User: The target is a DUF3489 domain-containing protein.

Target sequence: MSQMQKTETKMEPIRSEKIAAPRAGSKQAKLVAMLSRKNGITISKASEALGWQNHTTSATMTGLRKRGYEIERVDRDNKENIYVIRGETNASN

Starting nanobody: QVQLVESGGGLVQVGGSLRLSCVVSGSDSDLGAVGWYRQAPGKRREMVADIFGGRFTNYAGSVKGRFTISRDNAKKTSYLQMNNVKPEDTGVYYCRLLDLGEYWGQGTQVTVSS

Predicted complex (target, then binder):
Amino acid sequence: MSQMQKTETKMEPIRSEKIAAPRAGSKQAKLVAMLSRKNGITISKASEALGWQNHTTSATMTGLRKRGYEIERVDRDNKENIYVIRGETNASN
Amino acid sequence: QVQLVESGGGLVQVGGSLRLSCVVSGSDSDLGAVGWYRQAPGKRREMVADIFGGRFTNYAGSVKGRFTISRDNAKKTSYLQMNNVKPEDTGVYYCRLLDLGEYWGQGTQVTVSS
Repeated sequence: MSQMQKTETKMEPIRSEKIAAPRAGSKQAKLVAMLSRKNGITISKASEALGWQNHTTSATMTGLRKRGYEIERVDRDNKENIYVIRGETNASN
Repeated sequence: QVQLVESGGGLVQVGGSLRLSCVVSGSDSDLGAVGWYRQAPGKRREMVADIFGGRFTNYAGSVKGRFTISRDNAKKTSYLQMNNVKPEDTGVYYCRLLDLGEYWGQGTQVTVSS
């Protein structure tokens, strides 16, 4: 199952929503997990959890978007923006 | 302070069904990414299924088409629906949450009898 197990070496566009979850234990996997929270996460809080500077977190999200992760920005009045990957229908929001 | 508690394990006949639950508790916890892993005697712990949010799911080849992972954000609970179980599904099943940190439950035993 190539989509579930391995990094492909070929220079092709990243498959969008069929991309396997990131490898366990990587900081990218942790970022995707935090972006997958019901209410998403701020760059500051994600950076603190990862031990990164904010610009590193932002750059990593740009890379994830290029790989097909649909990261939405939610603007907030007088508060830091929230970033979130919205899931499919969840029965109990 | 984040805790994961698995439940729903037990004896099930070959071809039967069983639903495992993993309840996440603790302040400010959320369901970021939940995984189910299993360990049979003498074998390494292996990934069974994971879900990132409500969207990105992965399954081990041995369970694909038979097991379904899901989540209920309101209850902060993940489910693993096990259908058409086989003897090789016997083992201790562990829930793993990846969120602000990485957390594991203590496991629940599943035994498939012929």

Expert: Binding changes here reflect how a structure prediction model rates each variant's interface, so structures and outcomes are computed, not measured.

User: What does A33V/F52I/L100E do?

Expert: Predicted binding is greatly reduced. In the parent, binder Ala33 meets target Ala33, Phe52 rests on target Pro22, Val32 and Ala33, and Leu100 contacts target Lys30 and Met34. The mutant has no reliable pose. Branched side chains may fit this nonpolar patch poorly, but no single mutation can be blamed.

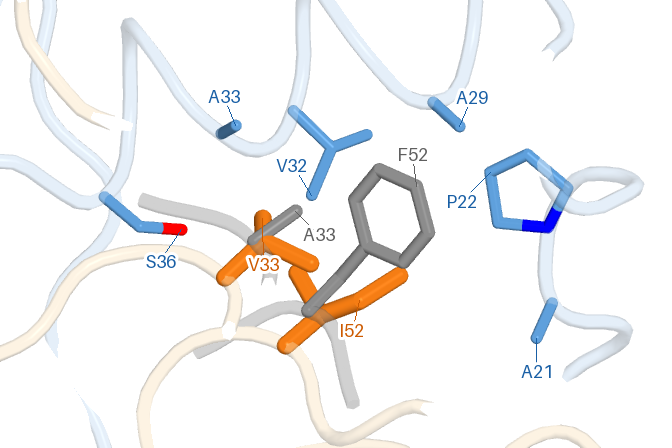
F52I and A33V near target Pro22, Val32 and Ala33, with old side chains gray, new ones orange and target residues blue. Here and below, any dashes link polar atoms that lie close in one sampled model; a bond that most other predictions lack is treated as absent in the text.

User: And G32W?

Expert: It is predicted to be strongly deleterious. Binder Gly32, in CDR1, grazes target Ala33, Ser36 and Arg37. With tryptophan the nanobody cannot be placed confidently, suggesting too little room beside this helix.

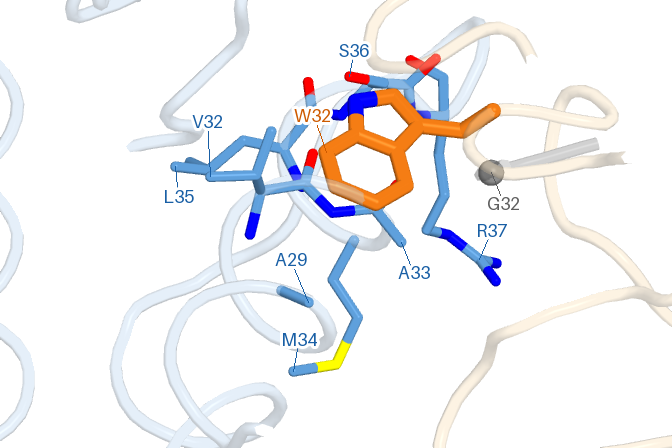
G32W overlaid on the parent's pose, near target Ala33, Ser36 and Arg37.

User: What about F56L?

Expert: Predicted binding is essentially unchanged, so the parent stays. Binder Phe56, in CDR2, lies against target Tyr69 and Ile85, whereas leucine touches Ile19 and Tyr69. Binder Arg55 loses its salt bridge to target Glu70. One hydrophobic side chain seems to substitute for another.

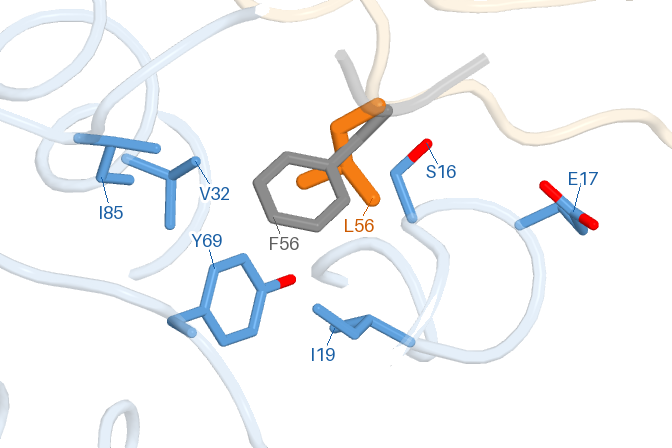
F56L with target Ile19, Tyr69 and Ile85.

User: How does F52L/G53F/L98V fare?

Expert: Predicted binding falls sharply. Phe52 gives up the ring that covers the target helix, while Gly53, which brushes target Ser36, becomes bulky. Leu98 only skims target Lys30 and Ala33 in the parent. No dependable pose emerges, perhaps through lost packing or crowding.

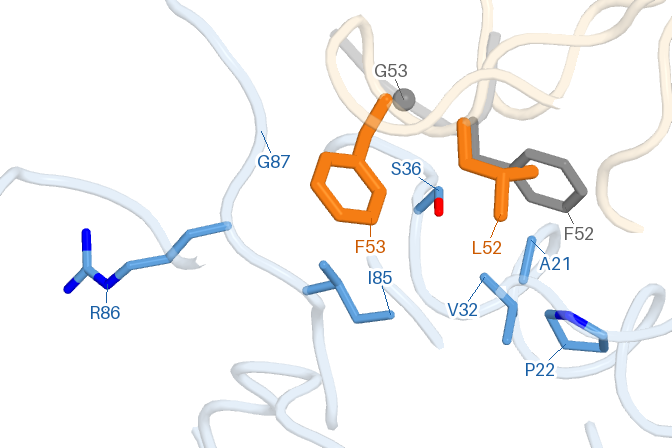
F52L and G53F near target Pro22, Val32, Ser36 and Ile85.

User: And G53S/R55N/Y59F?

Expert: Predicted binding is improved, and this design becomes the parent. Where glycine hardly touched, Ser53 nestles against target Ser36 and Ile85 and hydrogen-bonds to both backbones. Asn55 makes no lasting contact, giving up arginine's salt bridge to target Glu70 and its contacts with Arg86, Gly87 and Glu88. Binder position 59 has no steady contact either way.

The pose shifts, and the backbone of binder Asp30 gains a hydrogen bond to target Arg37. Serine's small hydroxyl group plausibly suits the exposed target backbone, but its contribution is not isolated.

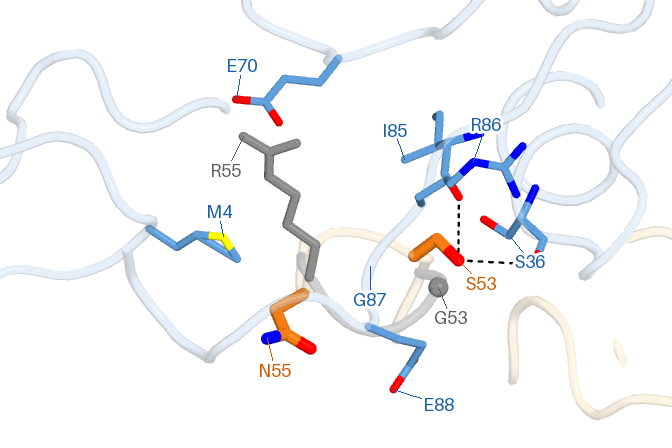
R55N and G53S with target Ser36, Glu70 and Ile85.

User: What happens with S53L?

Expert: Predicted binding is much reduced. Leucine lacks the hydroxyl that serine offers to target Ser36 and Ile85, and is probably too large for that spot. No convincing complex is modelled.

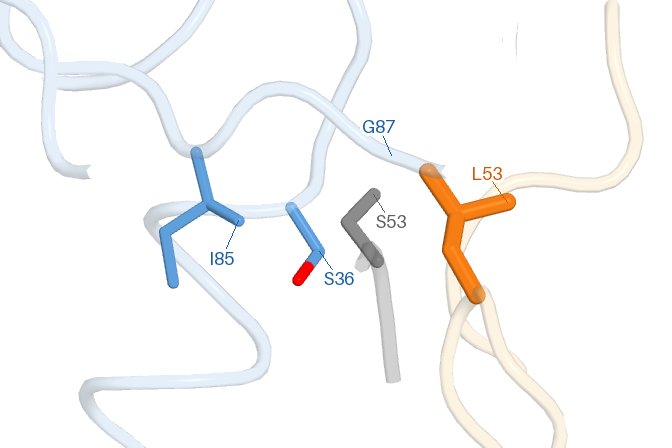
S53L beside target Ser36, Ile85 and Gly87.

User: And N55G?

Expert: This mutation is predicted to be highly deleterious, leaving the pose uncertain. Binder Asn55 has no stable target contact, so contacts do not explain it. Glycine might make CDR2 too flexible.

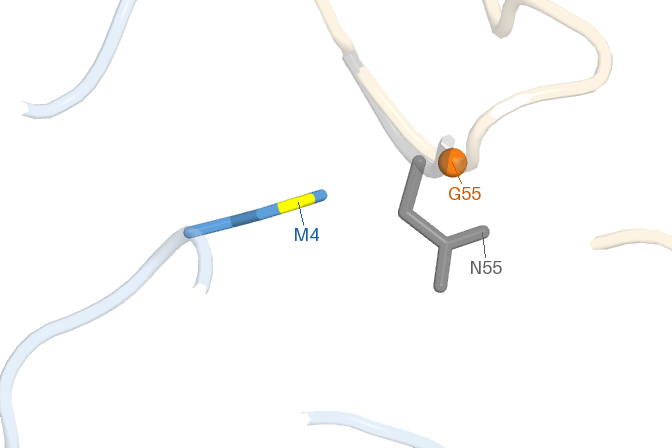
N55G overlaid on the parent's pose, with target Met4.

User: What does D99E do?

Expert: It greatly reduces predicted binding. Binder Asp99, in CDR3, sits against target Ala33 and Met34 and forms a salt bridge with Arg37. Glutamate keeps the charge yet yields no reliable pose, which suggests that side-chain length matters here.

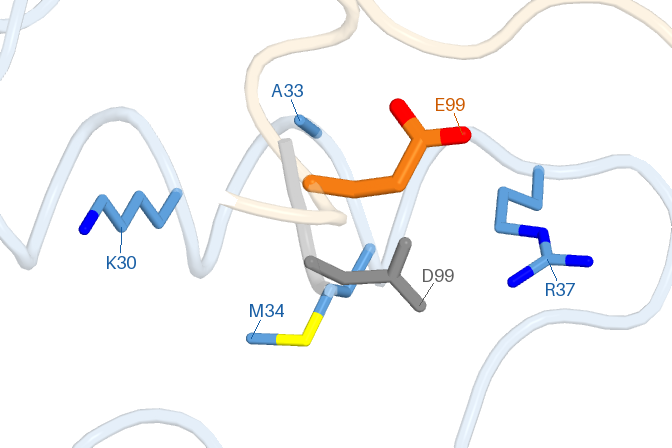
D99E with target Ala33, Met34 and Arg37.

User: How about G54L/D99G/L100E?

Expert: The combination is predicted to be strongly deleterious. In the parent, Gly54 lightly touches target Ile85 through Gly87, and Leu100 grazes target Arg37. The mutant cannot be placed with confidence. Losing Asp99's salt bridge is a plausible cause, though the other mutations may contribute.

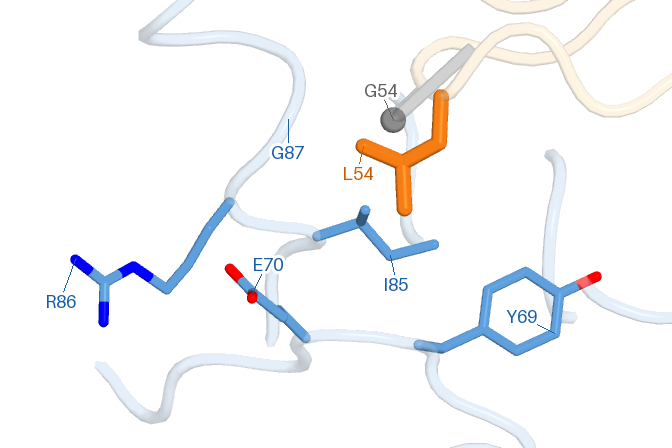
G54L near target Ile85, Arg86 and Gly87.

User: And G32L?

Expert: Predicted binding drops steeply, with no trustworthy pose. Binder Gly32 just reaches target Ser36 and Arg37, and leucine, like tryptophan, probably overfills the space.

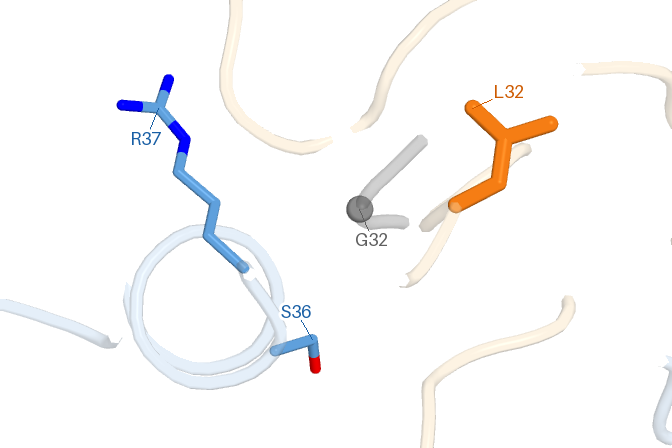
G32L beside target Ser36 and Arg37.

User: What about D30R/G32I/L97I?

Expert: Predicted binding is severely reduced. Binder Asp30 pairs with the charge of target Arg37 and hydrogen-bonds to the Lys38 backbone, while binder Gly32 and Leu97 only brush Arg37. The mutant has no clear pose. Arginine may repel this basic loop and Ile32 may crowd it, but their effects cannot be separated.

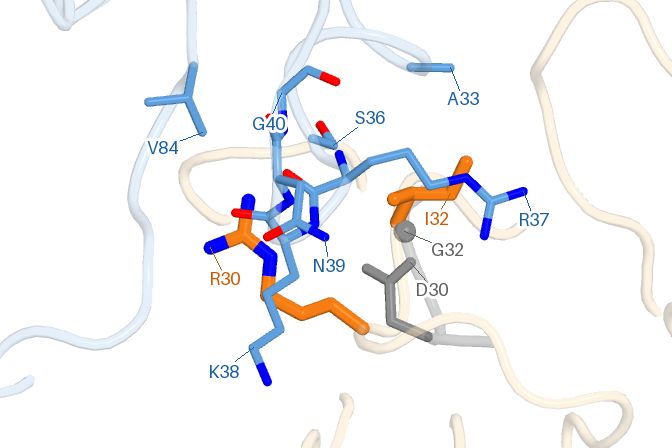
D30R and G32I overlaid on the parent's pose, near target Ser36, Arg37 and Lys38.

User: How does F56G fare?

Expert: It is predicted to be very deleterious. In this parent, Phe56 lies against target Ile19, Ala21 and Tyr69. Glycine has no side chain to cover that hydrophobic patch, which may be why no dependable pose remains.

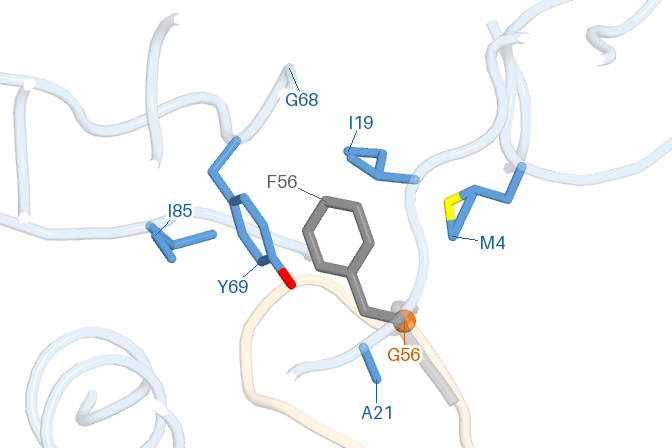
F56G overlaid on the parent's pose, with target Ile19, Ala21 and Tyr69.

User: And F52P/S53D/G54P?

Expert: Predicted binding is far lower, and the pose is uncertain. The design removes Phe52's ring from target Ala21, Pro22, Ala29, Val32 and Ala33, and puts a charge where Ser53 bonds to the target backbone. The prolines could also distort CDR2. Any of these might be responsible.

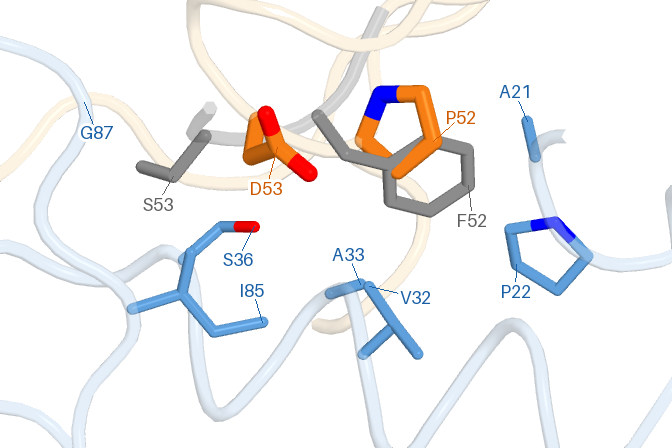
S53D and F52P overlaid on the parent's pose, near target Pro22, Val32, Ser36 and Ile85.

User: What does D30W do?

Expert: Predicted binding is greatly reduced. Tryptophan still leans on target Arg37 and Lys38 and gains a hydrogen bond to the Ser36 backbone, but aspartate's salt bridge and hydrogen bonds disappear. Binder Ser53 also loses its bond to target Ile85. Packing apparently cannot replace a complementary charge here.

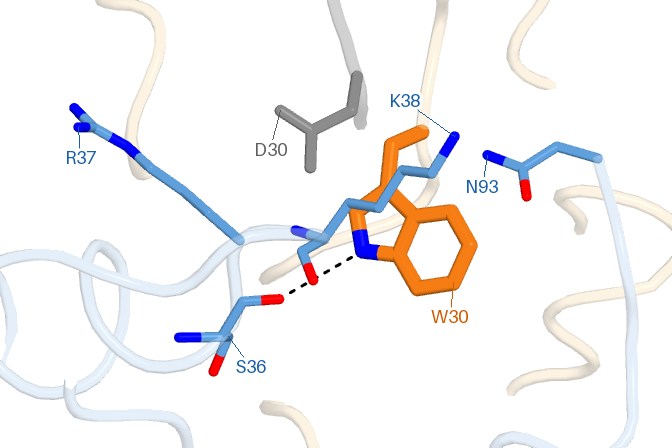
D30W with target Ser36, Arg37 and Lys38.

User: And F56V?

Expert: It is predicted to be strongly beneficial, and this design becomes the parent. Valine touches the same target residues as phenylalanine: Ile19, Ala21 and Tyr69. Elsewhere, binder Phe52 loses contact with target Ala21, and binder Ser53 and Asn58 lose hydrogen bonds to target Ile85 and Pro22, respectively.

These contacts do not explain the gain. A compact hydrophobic group may fit best, consistent with the loss for glycine and the neutral result for leucine, although leucine was assessed in an earlier parent.

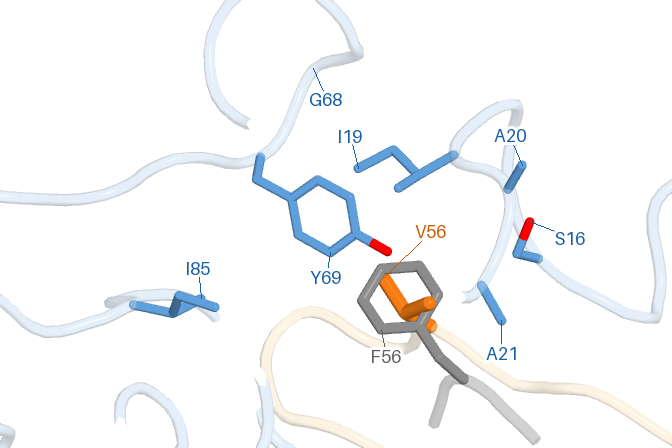
F56V with target Ile19, Ala21 and Tyr69.

User: What about L31I/F52L/D99Y?

Expert: Predicted binding is sharply reduced, with no reliable pose. Binder Leu31 only skims target Arg37, but the other mutations remove Phe52's aromatic packing and Asp99's salt bridge. Those losses are the likelier causes, though neither is isolated.

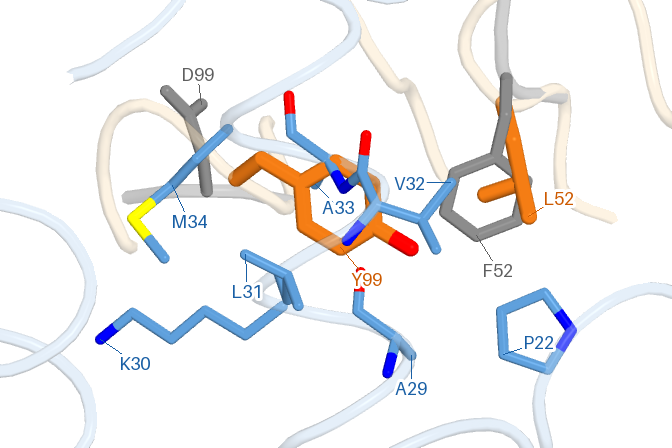
D99Y and F52L overlaid on the parent's pose, near target Pro22, Val32, Ala33 and Met34.

User: Which design is best overall?

Expert: The one carrying G53S/R55N/F56V/Y59F, whose predicted binding is greatly improved over the start and whose interface is modelled confidently.

Its sequence: QVQLVESGGGLVQVGGSLRLSCVVSGSDSDLGAVGWYRQAPGKRREMVADIFSGNVTNFAGSVKGRFTISRDNAKKTSYLQMNNVKPEDTGVYYCRLLDLGEYWGQGTQVTVSS

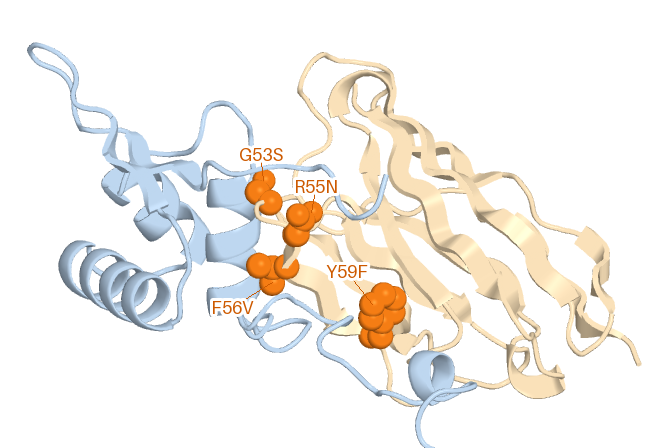
The final complex, with the target pale blue, the binder pale orange and side chains that differ from the start as orange spheres.

User: What does this target want from a binder?

Expert: The predictions favor aspartates at binder positions 30 and 99, both pairing with target Arg37. They also favor a compact hydrophobic residue, valine, at 56 against target Ile19, Ala21 and Tyr69, and a small polar serine at 53 beside target Ser36 and Ile85. Binder Phe52 covers target Pro22, Ala29, Val32 and Ala33, and its ring appears worth keeping, although it was only replaced alongside other mutations. Binder Ala33, Met47 and Asn58 add packing.

The predictions disfavor bulk at binder positions 32 and 53, glycine at 55 or 56, and replacing either aspartate, even with glutamate at 99.